Client: How does a binder grip a surface crowded with arginine and lysine? Those charges are comfortable in water, and they lie among nonpolar groups that a partner might cover. My target is the ribonuclease P protein component from Microbacteriaceae, and my binder is a helical miniprotein of 63 residues.

The target sequence: MLDKRHRITSAADYKYAVRRGRRSAGGSTVSYFYKNPNGGKPRFGFIVAKTVGNAVTRNRVRRRLKAICHQILTGELGVRGSFSGLDLVIRALPSAADASFDDLRSDVARAVRKAVA

The starting binder: QPAAEIVLAEALDVFQAEGVREEDIPELLGRSLDVAEQRGIDDLSEEEIKEIAEAVYQEFANQ

Consultant: The structures and binding effects here are all model predictions, so experiments might show something different. Each design is compared with the parent, meaning the best binder so far.

Client: Does A9L, in the binder's first helix, reduce binding to the target?

Consultant: No, predicted binding holds. Alanine only grazes target I47, V48 and A49, whereas leucine lies against target K15, V18 and R19. The binder adopts a different pose, so this is more than a larger side chain filling a gap. With no clear gain, the parent stays.

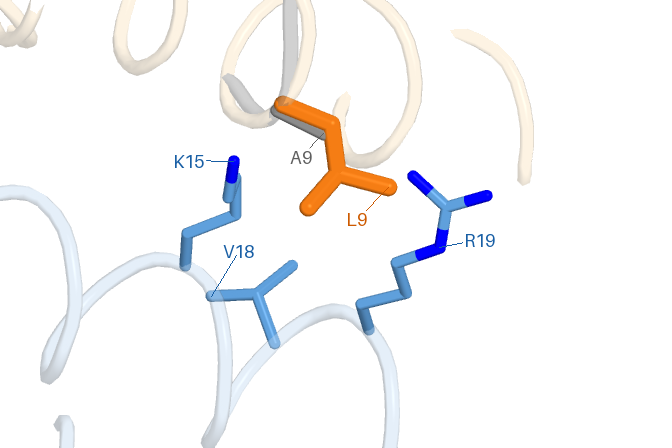
A9L near target K15, V18 and R19, with the old binder laid onto the new pose, the old side chain gray, the new one orange and target residues blue. Only one of the repeated predictions is pictured each time, with dashes for its possible hydrogen bonds; only those that persist from model to model count as bonds in the text.

Client: Weaker or stronger: the binder with L29P, in the second helix?

Consultant: Far weaker, by prediction. Leucine rests on target V18, but proline finds no lasting contact, and the pose changes. Proline lacks the backbone NH that a helix uses for hydrogen bonding, so it may distort the helix as well as removing a nonpolar contact. L29 stays.

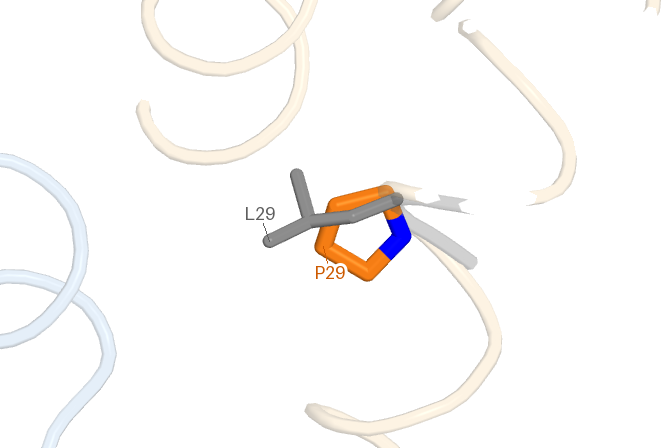
L29P, with the old binder laid onto the new pose and no target residue near enough to draw.

Client: How would you rate P26E, also in the second helix?

Consultant: Neutral for predicted binding, most likely. Proline sits against target V18. In a different pose, the glutamate forms a salt bridge with target R7 and hydrogen bonds to Y14 and the F46 backbone, touching both aromatic residues. Binder E5 makes those same contacts in the parent, so this may be an exchange with no net gain. The mutation is not kept.

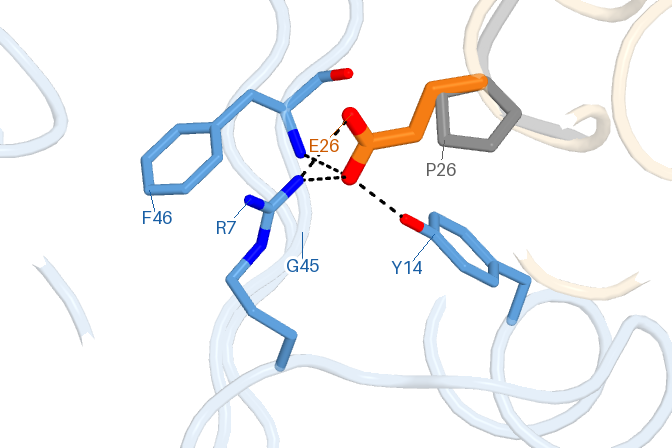
P26E with target R7, Y14 and F46, the old binder laid onto the new pose.

Client: Does E5W, in the first helix, reduce binding?

Consultant: Yes, it reduces predicted binding. Tryptophan still touches target Y14, but gives up the glutamate's salt bridge to R7, its hydrogen bonds and its contact with F46. Binder P2 also leaves target T9, and binder D13 stops packing against target A49. A large ring seems a poor trade for an acid beside arginine, and E5 remains.

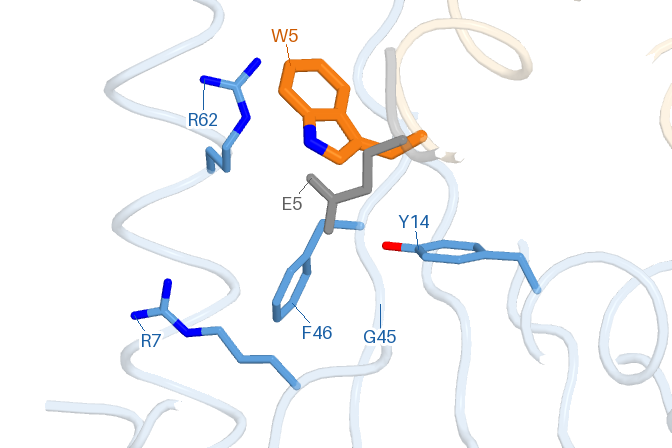
E5W among target R7, Y14, F46 and R62.

Client: Is the binder weaker or stronger with E22L, in the second helix?

Consultant: Weaker, in the model. Glutamate pairs with target R91, while leucine leaves only a backbone hydrogen bond with target R23. Binder Q16 gains packing against target T51, but that apparently cannot repay the lost charge pair. The parent keeps E22.

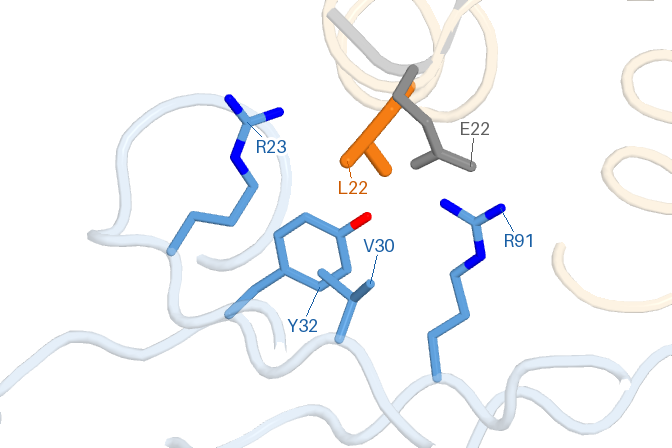
E22L beside target R23, Y32 and R91.

Client: Rate L33Y, further along that helix.

Consultant: Most likely very harmful, going by the prediction. Leucine lies against target Y14 and K15. With tyrosine, the binder cannot be placed with confidence, so there are no new contacts to interpret. The larger ring may not fit, but that is a guess. L33 stays.

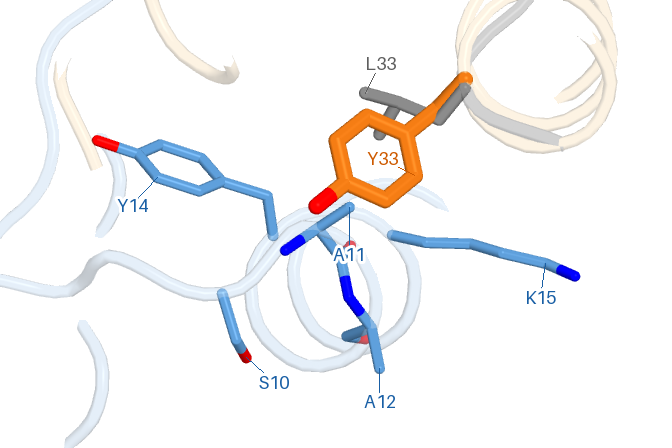
L33Y laid onto the parent's pose, near target A11, Y14 and K15.

Client: Does the double mutation L8A/I41L reduce binding?

Consultant: No, it increases predicted binding, and this design becomes the parent. In the first helix, position 8 keeps target I47 but lets go of Y14. In a loop, L41 settles against target A11, which isoleucine only brushed. Binder Q16 gains packing on target T51, while binder E5 loses its contacts with target Y14 and its hydrogen bond to the F46 backbone. The binder may seat better overall, but neither mutation can be credited alone.

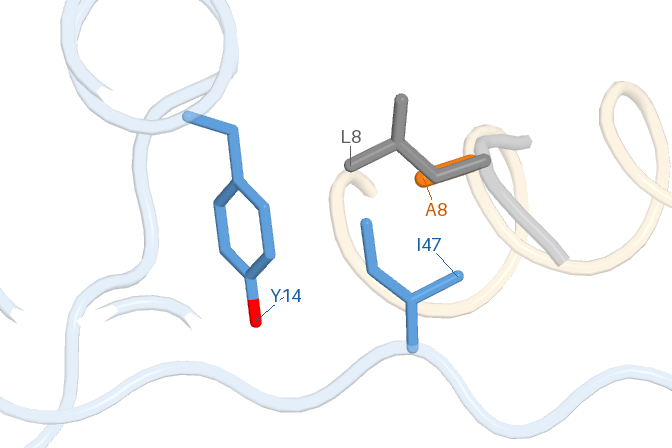
L8A, from the L8A/I41L design, with target Y14 and I47.

Client: Weaker or stronger: this parent with E5K?

Consultant: Predicted to be far weaker, so it is dropped. Here the glutamate bridges to target R7 and R62 and touches F46. Lysine instead rests on target Y14 and comes close to the like charge of K66, and binder D13 loses its packing on target A49. Together with E5W, this suggests that position 5 needs its negative charge.

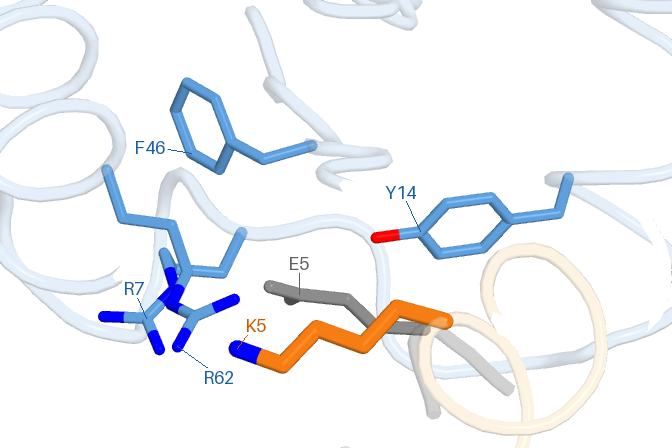
E5K with target R7, Y14, F46 and R62.

Client: How does E37Q, in the second helix, rate?

Consultant: Most likely neutral, as computed. Both side chains lie against target A11, a contact that needs no charge. A salt bridge between binder E27 and target R19 disappears without evident cost. The parent is unchanged.

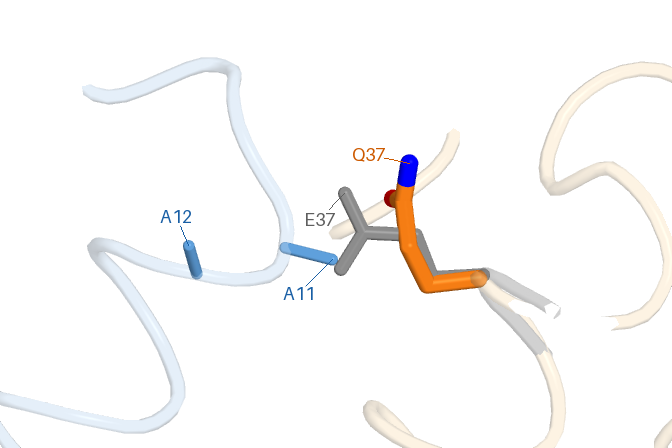
E37Q next to target A11 and A12.

Client: Does A4G, in the first helix, reduce binding?

Consultant: Yes, predicted binding falls sharply. Alanine nestles against target A11 and Y14, whereas glycine makes a backbone-to-backbone hydrogen bond with target T9. Binder E5 and I25 gain contacts with target Y14 and R91 respectively, and binder E37 leaves target A11. Removing the methyl group probably costs both close packing and helix stability, so A4 stays.

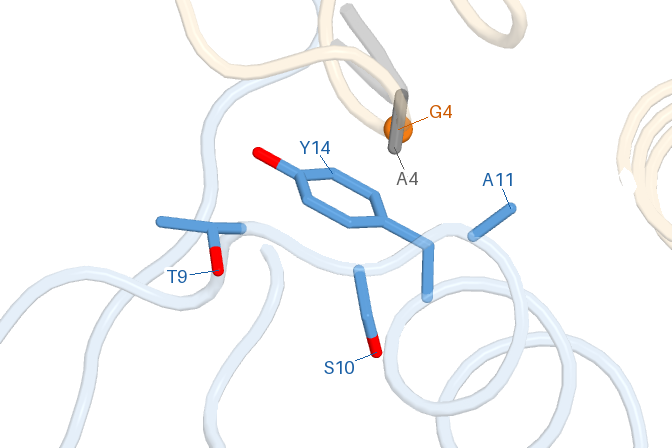
A4G near target T9, A11 and Y14.

Client: Weaker or stronger with P2S, in the loop at the binder's N-terminus?

Consultant: Stronger, by prediction, and P2S joins the parent. Serine touches target T9 just as proline does, and the neighboring binder Q1 now reaches target R62. Releasing proline's backbone constraint may let the end of the chain lie more comfortably along the target.

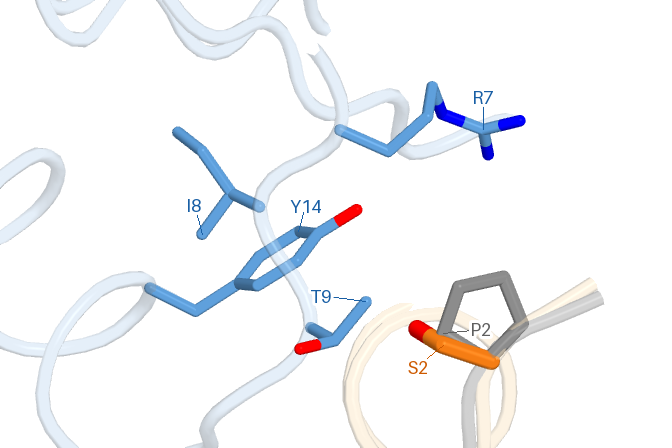
P2S alongside target R7, I8, T9 and Y14.

Client: Rate S2H/L41V, which changes both of those loop positions.

Consultant: Most likely harmful to modelled binding. Histidine keeps target T9 and adds R7, but the shorter valine loses leucine's hold on target A11. Binder E37 also leaves A11, while binder I25 picks up target R91. Poorer packing around A11 is a plausible cause, though the two mutations cannot be separated. Neither is kept.

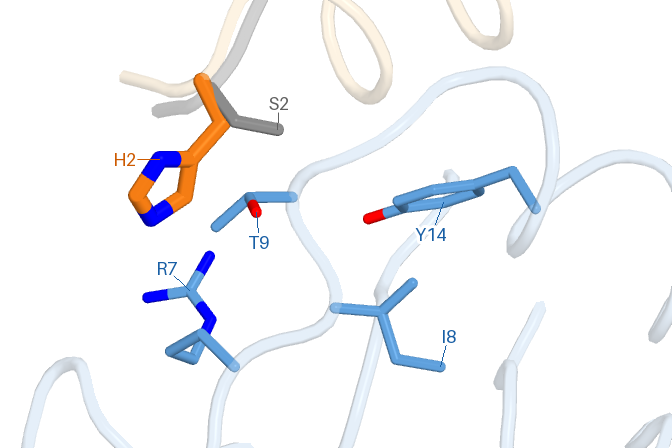
S2H, from the S2H/L41V design, with target R7, I8, T9 and Y14.

Client: Does A4L reduce binding?

Consultant: Yes, it is predicted to. Leucine retains alanine's contacts with target A11 and Y14 and adds T9 and S10. Elsewhere, binder P26 gains target Y32, and binder D34 pairs with target R19. But binder S2 loses target T9, binder L33 loses target A11, and the salt bridge from binder E5 to target R62 breaks. The extra bulk seems to displace its neighbors, and alanine remains.

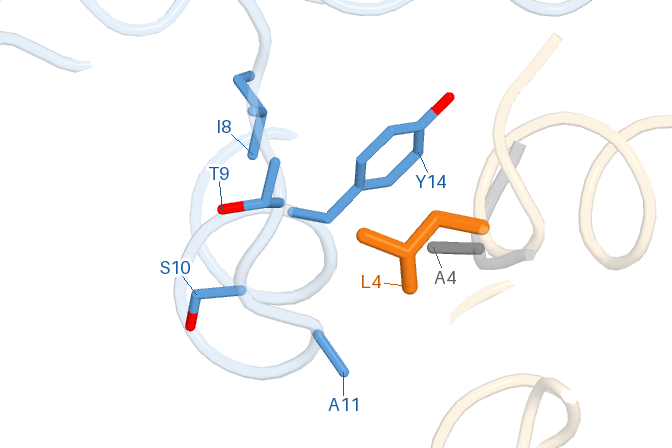
A4L among target T9, S10, A11 and Y14.

Client: Weaker or stronger: the binder with Q16E, in the first helix?

Consultant: Weaker, in the prediction. Glutamate preserves glutamine's hydrogen bond and packing with target T51 and adds a salt bridge to R91, while binder E37 loses target A11. These contacts do not readily explain the decline, and they show that a new salt bridge guarantees nothing. Q16 stays.

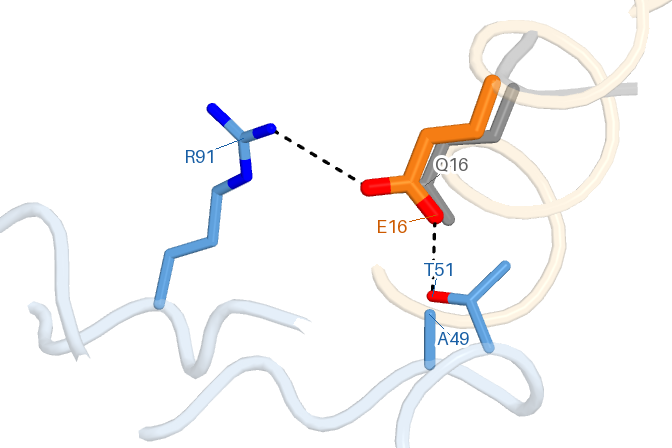
Q16E with target A49, T51 and R91.

Client: What is your rating of L29Y?

Consultant: Very harmful to predicted binding, most likely. Tyrosine keeps leucine's contact with target V18 and reaches I47. Binder E10 and E37 gain salt bridges to target K50 and K15 respectively, and binder E5 regains its hydrogen bond to the target F46 backbone. However, E5 loses its bridge to target R62, and binder D13 and D34 lose packing on target A49 and K15. Accommodating the ring may strain the wider fit, so leucine stays.

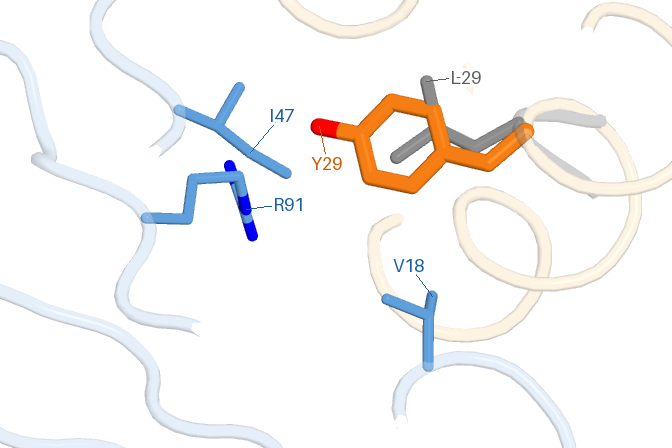
L29Y near target V18, I47 and R91.

Client: Does E27R, in the second helix, reduce binding?

Consultant: No, it greatly increases predicted binding, and the design becomes the parent. Glutamate makes only marginal contact with target R19 at this stage, whereas arginine lies against it. Arginines can associate through their flat guanidinium groups and long aliphatic stems despite sharing a charge. That may be happening here, although this contact hardly explains the size of the gain.

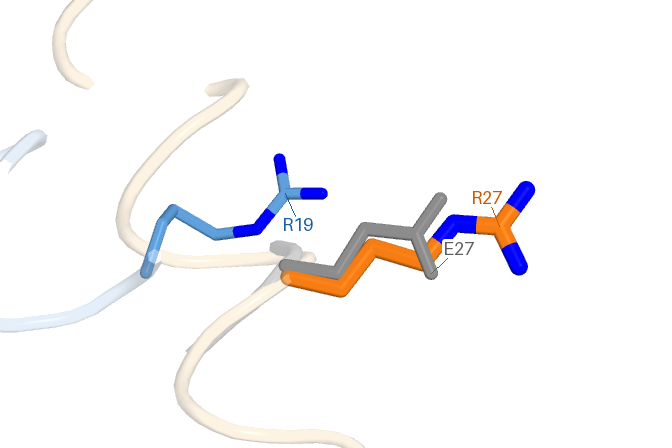
E27R beside target R19.

Client: Weaker or stronger with G30D, a turn further along?

Consultant: Weaker, as modelled. Glycine scarcely reaches target K15 and R19, while aspartate presses against both and forms a salt bridge with R19. Binder E37 also pairs with target K15, but binder L33 loses target Y14. A side chain here may hold the helix away from useful nonpolar packing, and glycine is retained.

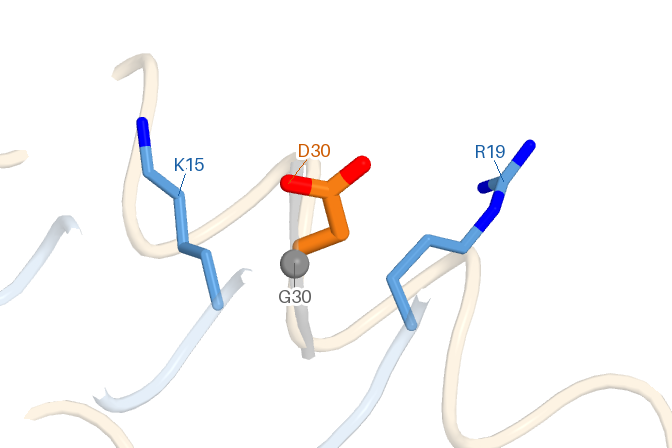
G30D with target K15 and R19.

Client: Which design is best overall?

Consultant: The one carrying P2S/L8A/E27R/I41L. It is predicted to bind far better than the starting design, and its interface is modelled with confidence.

Its sequence: QSAAEIVAAEALDVFQAEGVREEDIPRLLGRSLDVAEQRGLDDLSEEEIKEIAEAVYQEFANQ

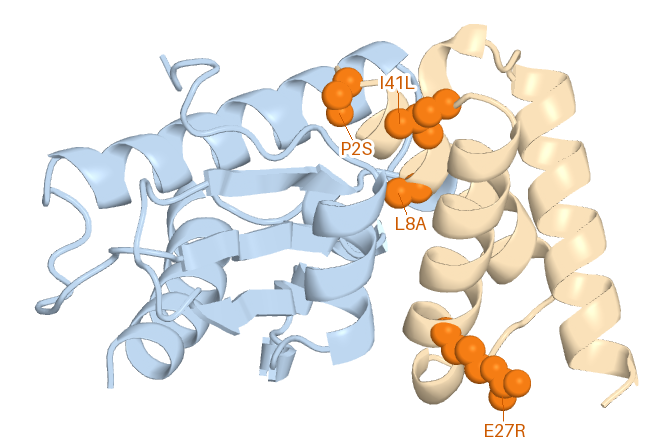
The whole final complex, with the target pale blue, the binder pale orange and the side chains of P2S/L8A/E27R/I41L as orange spheres.

Client: So what does this target want from a binder?

Consultant: The predictions favor closely fitted nonpolar side chains over target A11, Y14, V18 and I47. On the binder, that means alanine at position 4 and leucines at 29 and 33, supported by A8 and L41, which are favored as a pair. Serine is preferred to proline at position 2.

They also favor acids at particular places around that patch: binder E5 facing target R62, and binder E22 facing target R23 and R91. Binder D13 hydrogen bonds to the backbone of target K50, and binder D34 and E46 pair with target K15 and K50, although no mutation tests those positions. Negative charge is not favored everywhere, even on this basic surface. Binder position 16 does better with neutral glutamine against target T51, and position 27 does far better with arginine against target R19.

The predictions argue against removing the binder's acids at 5 and 22, putting tyrosine at 29 or 33, introducing proline at 29, shrinking or enlarging A4, and replacing G30 with aspartate. Above all, they favor preserving the existing fit, since a mutation that adds contacts locally often loses others across the interface.